The target is the monothiol bacilliredoxin BrxC from Bacillus subtilis: MAKQLIQSEEEFKRIAEQEGVFVFLKHSTTCPISQAAFHEFDAFANQHEDVPAYYLQVQEARPLSNFIAETYGVKHESPQIFIIQNGEVKWHTSHSQITEAAIEQHLS

The starting binder is a nanobody: EVQLVESGGGLVQPGRSLTLSCAASGFDFSSYSFGWYRQAPGKQRELVAAIGLIAANYADSVKGRFTISRDNAKNSIYLQMNSLRPEDTALYYCARIKYTDDGAYPVWGQGTQVTVSS

The two are predicted to dock like this:
């Protein structure tokens, strides 16, 4: 499945209640490191259509970005990616560590 | 005022279990995230486990052995520590954590000592 932009806490709450695994990226459209991470994330999403993939744009969805930090108890970074499995944080990383290979490696 | 009071520390043998508790008061408990941090002698304080509004996360060194939980009705946070190792010896702090765009800002309890030794 293609990556899906989300913009609100209500959208995120529905996504967060999913069983199984999904990935979620905090993207900053004005940051070159985040642009590189976004490319890697997009490549992952296109190669793994069976894994739901979501993202937000931090400057456009700051309340949502803060809500996610409180939801999972994980300090905000930008860019930042999460793998969520059965409602729990399986893995997260940030900045240049976000690669298609790293996402695949931590996906079970 | 904001108070976080840890208990449950002690001296235990390797492989045994302990449960740490943290009683919180002076603020709206259900609105915050919490964590357990630890500081071993000569080391920097490190996050062991954090619990947000709906989910928890763990340092790699304790995954599968430690479980953080919260009870909003009792204004309490817990850390179940199983399969303890000498390396887990540290002063353990409960923290209320506020997350912002630029960081995480803990307010600390006084700490409870956990010593894992033969």
């Amino acid at each position: 499945m293609a990556k899906q932009l989300i913009q609100s806490e209500e959208e995120f709450k529905r996504i967060a209640e999913q069983e199984g695994v999904f990935v979620f990226l905090k993207h900053s459209t004005t940051c070159p490191i985040s642009q590189a991470a976004f490319h890697e994330f997009d490549a992952f999403a296109n190669q793994h259509e069976d894994v739901p993939a979501y993202y937000l744009q931090v400057q456009e969805a700051r309340p949502l970005s803060n809500f996610i930090a409180e939801t999972y108890g994980v300090k905000h970074e930008s860019p930042q990616i999460f793998i969520i499995q059965n409602g729990e944080v399986k893995w997260h990383t940030s900045h240049s560590q976000i690669t298609e290979a790293a996402i695949e490696q931590h996906l079970s | 005022e904001v108070q976080l009071v840890e208990s449950g520390g002690g001296l235990v043998q390797p492989g045994r279990s302990l449960t740490l508790s943290c009683a919180a008061s002076g603020f709206d408990f259900s609105s915050y995230s919490f964590g357990w941090y630890r500081q071993a002698p000569g080391k920097q304080r490190e996050l062991v486990a954090a619990i947000g509004l709906i989910a928890a996360n763990y340092a790699d060194s304790v995954k599968g052995r430690f479980t953080i939980s919260r009870d909003n009705a009792k204004n309490s946070i817990y850390l179940q520590m199983n399969s303890l190792r000498p390396e887990d010896t540290a002063l353990y702090y409960c923290a209320r954590i506020k997350y912002t765009d630029d960081g995480a800002y803990p307010v600390w309890g006084q700490g409870t000592q956990v010593t894992v030794s033969s």

The site on BrxC spans a helix carrying Arg62 through Tyr72, the following loop, a turn and strand around Glu88, and a second helix bearing Lys13. The nanobody sets CDR1 against the target's Glu70, CDR2 along Thr71 toward the strand, and CDR3 across helix and loop. Numbering runs sequentially along each chain, without an antibody scheme. Every structure and binding outcome here is computed rather than measured.

Is Ser31→Asp + Ala56→Ser + Ala104→Pro good or bad for predicted binding? Bad. In the starting design, Ser31 in CDR1 has no lasting contact, the backbone of Ala56 in CDR2 hydrogen-bonds to the target's Glu88, and Ala104 in CDR3 rests on the target's Lys75. The variant cannot be placed reliably, so the cause stays open.

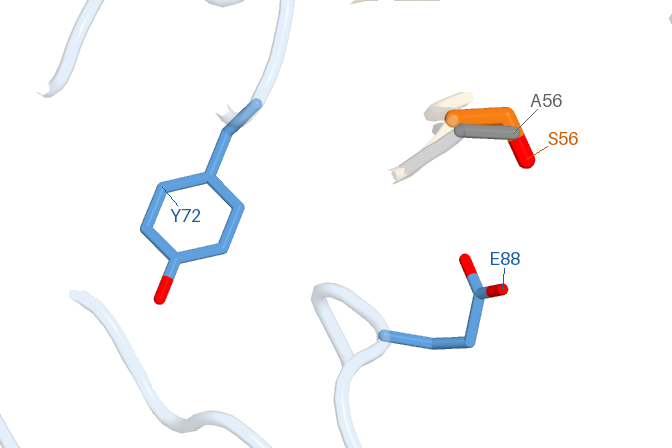
Ala56→Ser near the target's Tyr72 and Glu88, with the old side chain gray, the new one orange and target residues blue. Dashes in these pictures mark polar contacts in a single prediction; the text goes by what most predictions agree on, which may be fewer bonds.

Does Ala56→Arg + Asp101→Gly strengthen or weaken the modelled complex? It weakens it, leaving no dependable structure. Glycine cannot keep the salt bridge from Asp101 in CDR3 to the target's Arg62, and may make the loop floppier.

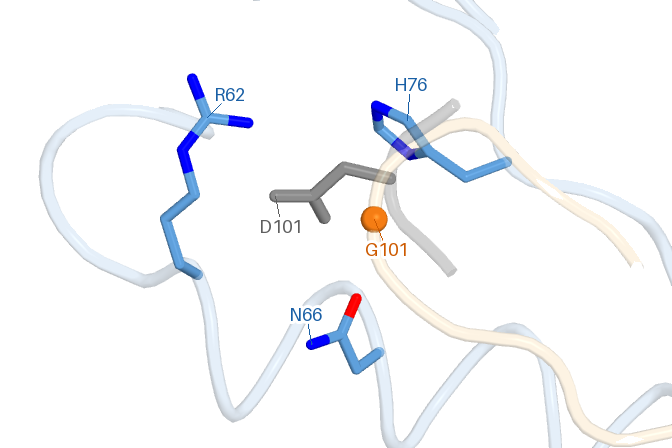
Asp101→Gly beside the target's Arg62, Asn66 and His76.

Does Ala55→Gly + Ala56→Thr + Thr100→Asp weaken predicted binding? No, it strengthens it slightly, and these changes carry forward. In CDR2, Gly55 gives up packing against the target's Tyr72 but keeps its backbone bond to Thr71. Thr56 trades the bond to Glu88 for backbone pairing with the target's Gly87 and Val89, perhaps because glycine lets the loop settle against the strand. Position 100 in CDR3 stays peripheral.

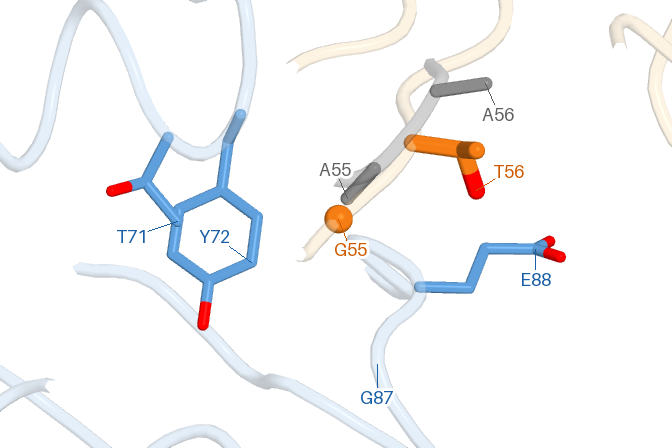
Ala55→Gly + Ala56→Thr with the target's Thr71, Tyr72, Gly87 and Glu88.

In the model, does Ser33→Ala + Thr56→Arg + Asp101→Tyr tighten or loosen the complex? Neither, so the best design so far stands. Arg56 gains a salt bridge to the target's Glu88, while Ala33 in CDR1 loses serine's hydrogen bonds to Glu70. Tyr101 exchanges the Arg62 salt bridge for contacts with the target's Asn66 and His76. Gains and losses plausibly cancel.

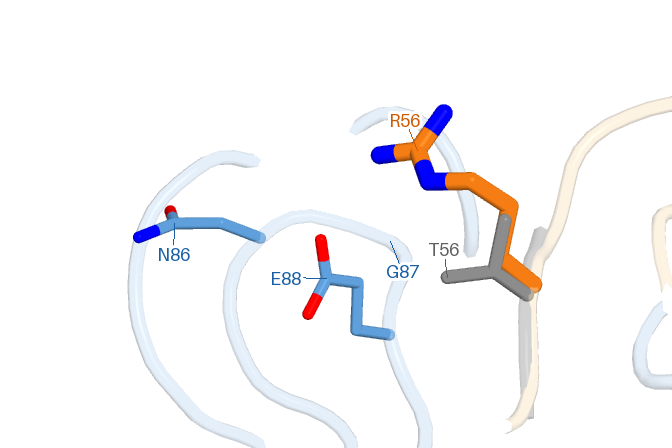
Thr56→Arg near the target's Asn86, Gly87 and Glu88.

Is Ile54→Leu + Asp101→Tyr + Gly103→Asn good or bad for computed binding? Good, and this becomes the best design so far. Leu54 in CDR2 still lies against the target's Lys13 and Thr71 but reaches Phe67 in place of Ala16, possibly a better hydrophobic fit. Tyr101 packs against and hydrogen-bonds to the target's Arg62, and its backbone bonds to Asn66. Position 103 in CDR3 still only grazes the target's Lys75.

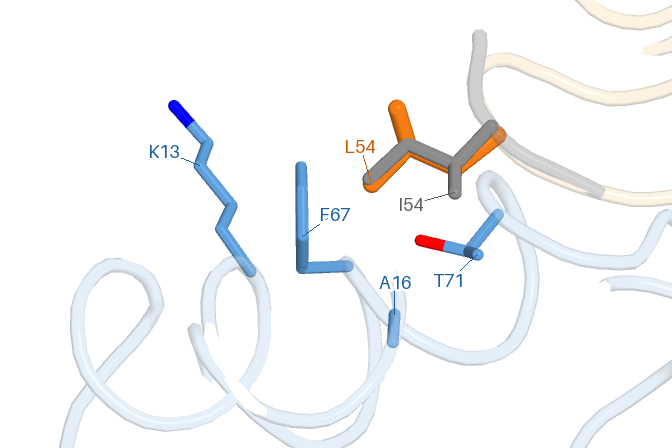
Ile54→Leu among the target's Lys13, Ala16, Phe67 and Thr71.

Does Gly55→Ala + Thr56→Ala strengthen or weaken the predicted complex? It weakens it. Ala55 recovers its contact with the target's Tyr72, but Ala56 pairs with Val89 alone, losing Gly87. This suggests that following the strand matters more than touching that ring.

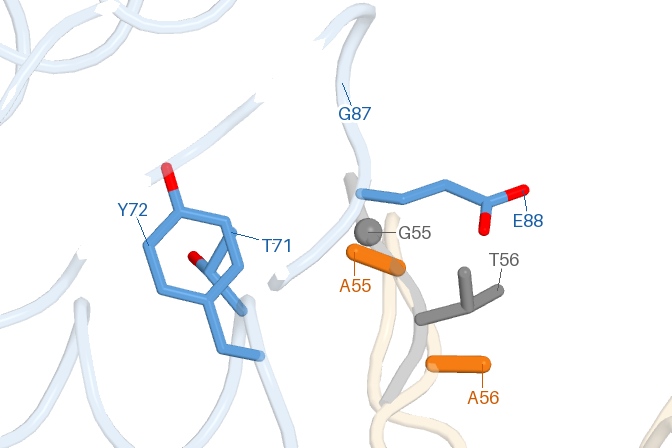
Gly55→Ala + Thr56→Ala with the target's Thr71, Tyr72, Gly87 and Glu88.

Does Leu54→His + Ile97→Asn + Asn103→Asp weaken modelled binding? Yes, severely, and no trustworthy arrangement emerges. Ile97 and Asn103 in CDR3 hardly meet the target, so a polar histidine beside the target's Phe67 is one suspect, though Ile97 might also support its own loop.

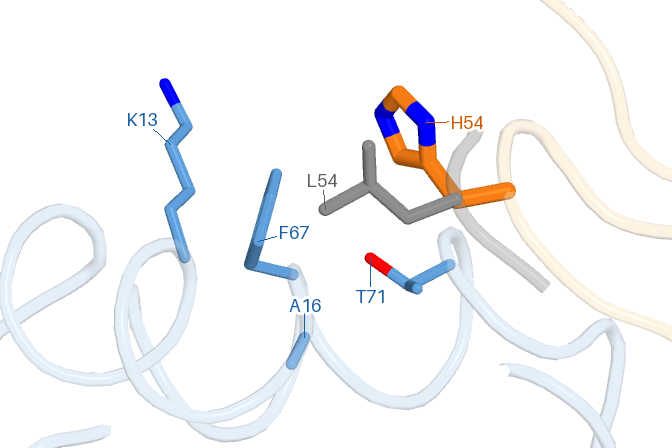
Leu54→His among the target's Lys13, Ala16, Phe67 and Thr71.

In the model, does Gly55→Phe + Tyr101→Lys + Asn103→Gln tighten or loosen the complex? It loosens it greatly. With no reliable structure we can only infer why: phenylalanine may crowd the backbone contact with the target's Thr71, and lysine brings positive charge toward the target's Arg62.

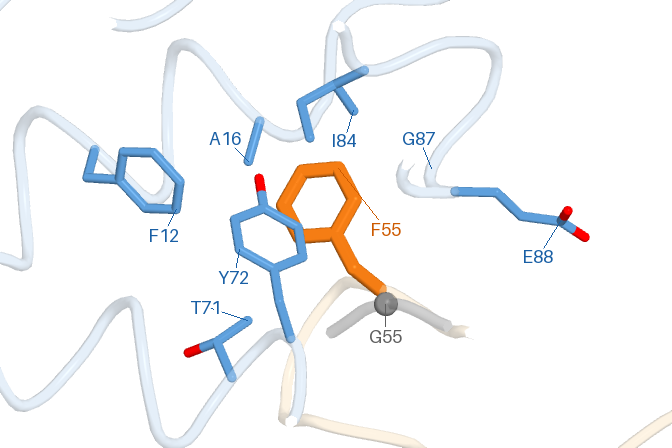
Gly55→Phe amid the target's Phe12, Thr71, Tyr72 and Ile84.

Is Thr56→Pro + Tyr101→Asp + Asn103→Asp good or bad for predicted binding? Very bad, and the binder's placement becomes uncertain. Proline lacks an amide hydrogen, which probably disrupts pairing with the target's Gly87 and Val89, while aspartate removes the ring that lies on Arg62.

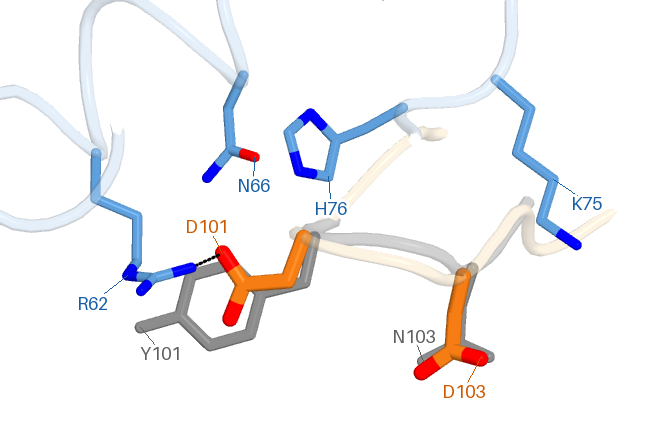
Tyr101→Asp + Asn103→Asp near the target's Arg62, Asn66, Lys75 and His76.

Does Leu54→Tyr + Tyr58→Lys strengthen or weaken the computed complex? It does neither, and is not kept. Tyr54 covers the same target residues as leucine and adds a backbone bond to Thr71. Lys58 in CDR2 replaces packing against the target's Glu88 with a salt bridge. Both positions seem to accept alternatives.

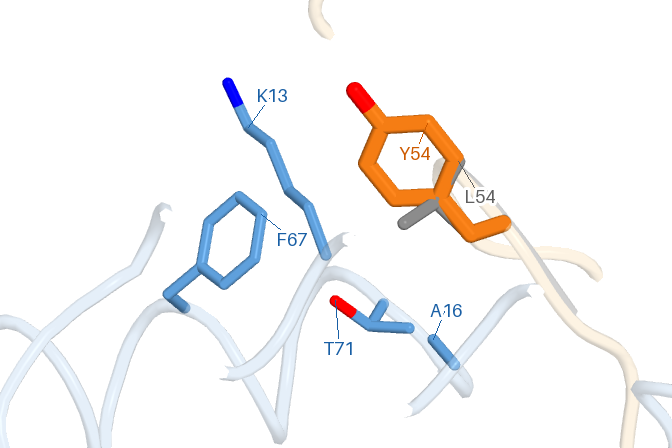
Leu54→Tyr among the target's Lys13, Ala16, Phe67 and Thr71.

Does Thr56→Pro + Tyr101→Asp + Ala104→Pro weaken predicted binding? Yes, by a wide margin, with no credible structure to inspect. Strand pairing and packing on the target's Arg62 are again at risk, and a proline near the target's Lys75 may also constrain CDR3.

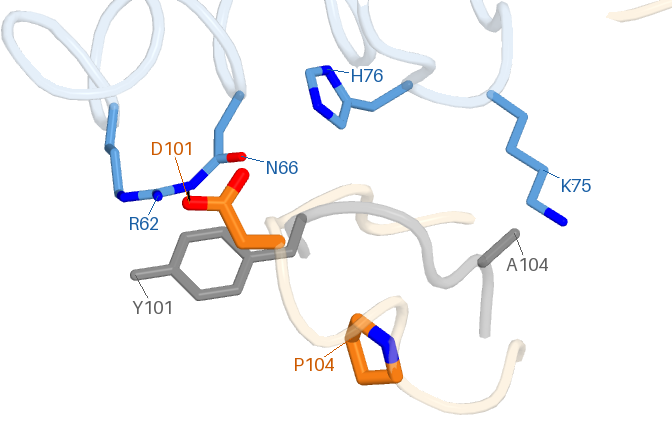
Tyr101→Asp + Ala104→Pro near the target's Arg62, Asn66, Lys75 and His76.

In the model, does Leu53→Ile + Asp100→Asn tighten or loosen the complex? Neither, so the best design so far stays. Ile53 in CDR2 largely lets go of the target's Phe67 and Glu70, but the binder's Gly52 gains a backbone bond to Thr71, perhaps compensating. Position 100 only brushes the target's Asn66 either way.

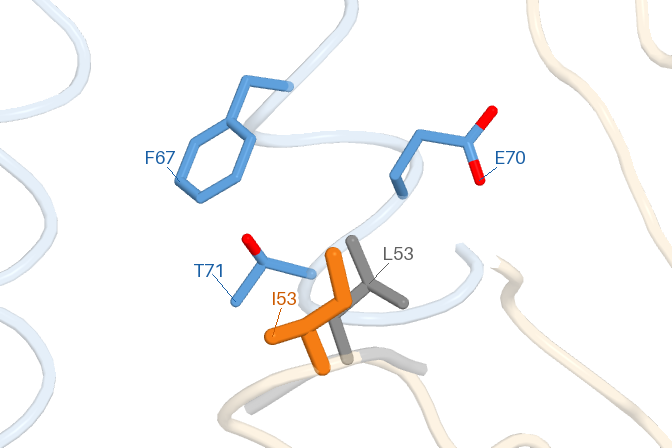
Leu53→Ile beside the target's Phe67, Glu70 and Thr71.

Is Leu54→Ile + Thr56→Pro + Tyr101→Asp good or bad for modelled binding? Very bad. Ile54 loses the target's Lys13 and Phe67, Pro56 keeps the backbone bond to Val89 but loses Gly87, and Asp101 no longer engages Arg62. The losses span both loops, so no single change takes the blame.

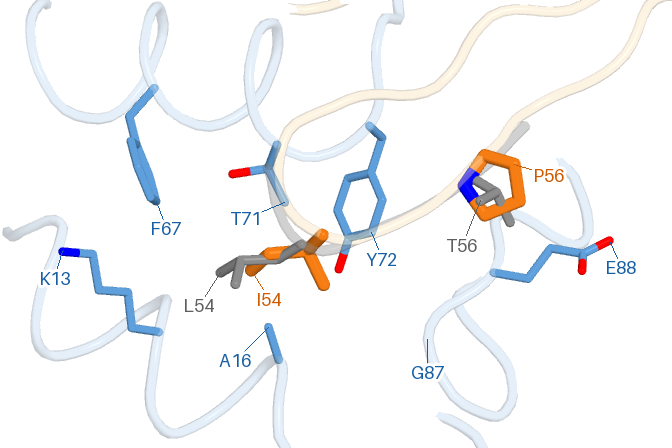
Leu54→Ile + Thr56→Pro with the target's Lys13, Phe67, Thr71, Gly87 and Glu88.

Does Thr56→Ala + Tyr101→Asp + Tyr105→Arg strengthen or weaken the predicted complex? It weakens it sharply, and the new contacts cannot be read reliably. Tyr105 in CDR3 has no stable target partner to lose, while the other changes may disturb the hold on the target's strand and Arg62.

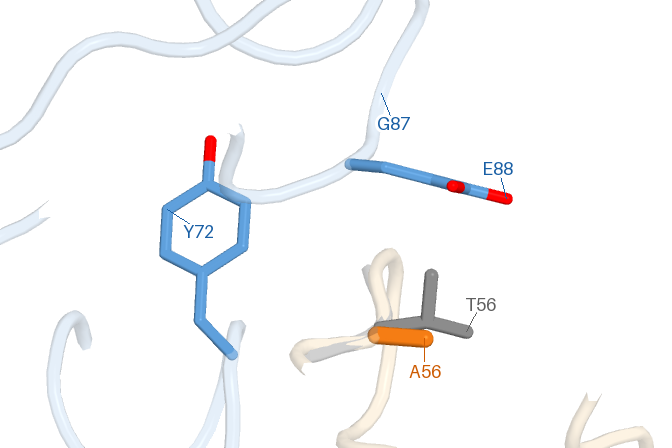
Thr56→Ala near the target's Tyr72, Gly87 and Glu88.

Does Ser33→Thr + Thr56→Arg weaken computed binding? No, it strengthens it, and both changes are kept. Arg56 preserves backbone pairing with the target's Gly87 and Val89 and adds a salt bridge to Glu88. Thr33 keeps a hydrogen bond to the backbone of the target's Glu70 and packs against that residue. Arginine at 56 brings no net gain in the earlier designs, so its value probably depends on the changes accompanying it.

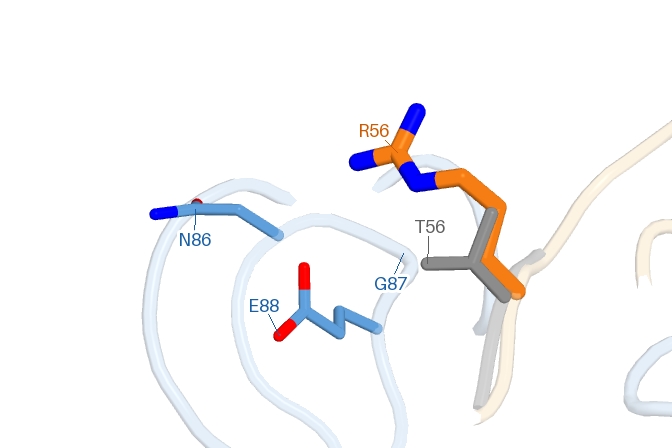
Thr56→Arg beside the target's Asn86, Gly87 and Glu88.

In the model, does Tyr99→Trp + Tyr101→Asp tighten or loosen the complex? It loosens it. Trp99 in CDR3 still covers the target's loop but lacks tyrosine's hydrogen bond to the Gly73 backbone. Asp101 swaps packing on the target's Arg62 for a salt bridge, which apparently does not make up for the losses.

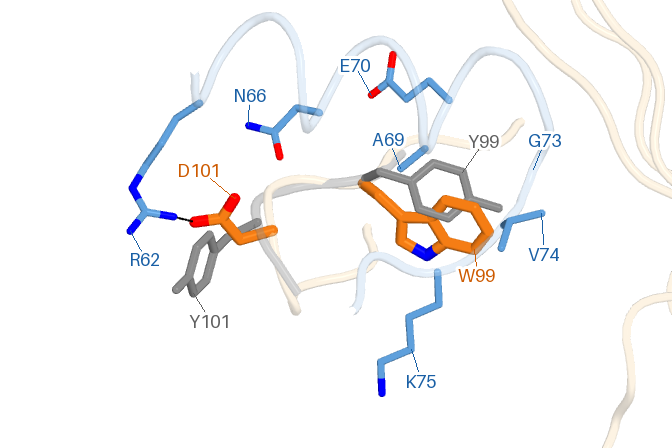
Tyr99→Trp + Tyr101→Asp with the target's Arg62, Asn66, Glu70, Gly73 and Lys75.

Is Leu54→Ile + Arg56→Lys + Asp100→Tyr good or bad for predicted binding? Slightly bad. Lys56 keeps the strand pairing but, despite its charge, forms no salt bridge with the target's Glu88. Tyr100 loses a backbone bond to the target's Asn66. Ile54 remains well packed here, which may soften the cost.

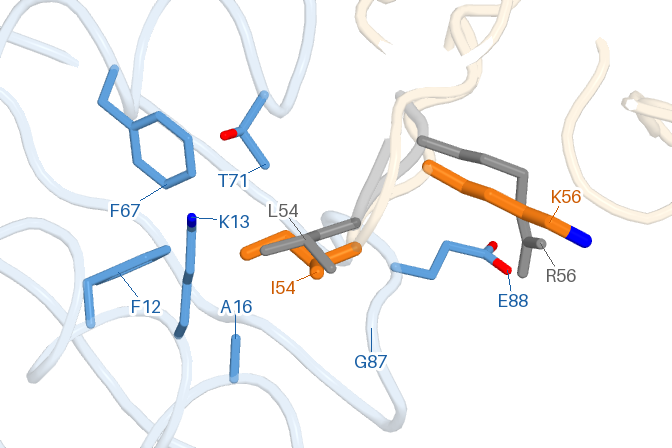
Leu54→Ile + Arg56→Lys with the target's Phe12, Lys13, Phe67, Gly87 and Glu88.

Does Arg56→Glu + Ala104→Trp strengthen or weaken the modelled complex? It weakens it greatly. Glu56 retains the backbone pairing but puts a negative charge beside the target's Glu88, making repulsion a likely cause. Trp104 loses alanine's faint contact with the target's Lys75 and finds no replacement.

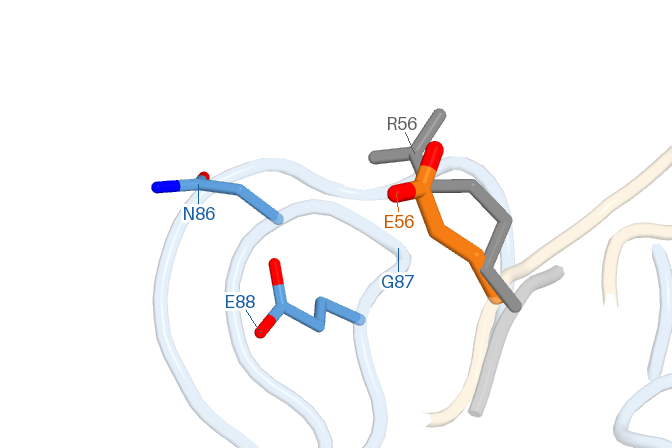
Arg56→Glu beside the target's Asn86, Gly87 and Glu88.

The best design overall carries Ser33→Thr + Ile54→Leu + Ala55→Gly + Ala56→Arg + Thr100→Asp + Asp101→Tyr + Gly103→Asn. Its interface is modelled with confidence, and it is predicted to bind far better than the start.

Its sequence is: EVQLVESGGGLVQPGRSLTLSCAASGFDFSSYTFGWYRQAPGKQRELVAAIGLLGRNYADSVKGRFTISRDNAKNSIYLQMNSLRPEDTALYYCARIKYDYDNAYPVWGQGTQVTVSS

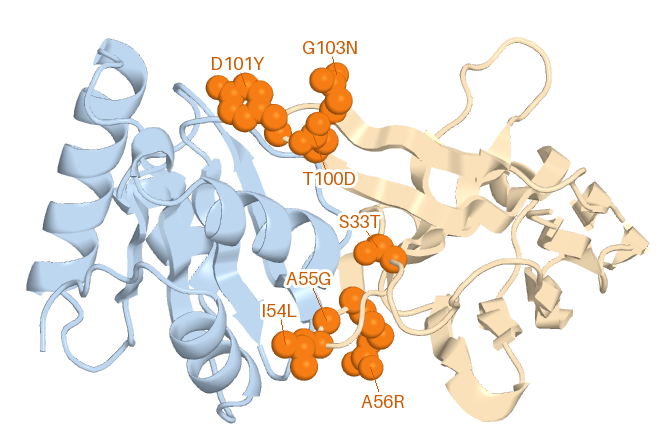
The whole final complex, with the target pale blue, the binder pale orange and side chains that differ from the start as orange spheres.

So what does BrxC want from a binder? In CDR2, the predictions favor glycine at 55 and an arginine at 56 that pairs its backbone with the target's Gly87 and Val89 while reaching Glu88. They favor leucine or tyrosine at 54, against the target's Lys13 and Phe67. In CDR1, a small hydroxyl-bearing residue at 33 suits the target's Glu70. In CDR3, they favor tyrosine at 99, over the target's Gly73, and at 101, against Arg62.

Because the changes come in groups, each preference is an inference. With that caution, the predictions argue against proline or negative charge at 56, bulk at 55, histidine at 54, and trading the ring at 101 for a charged side chain.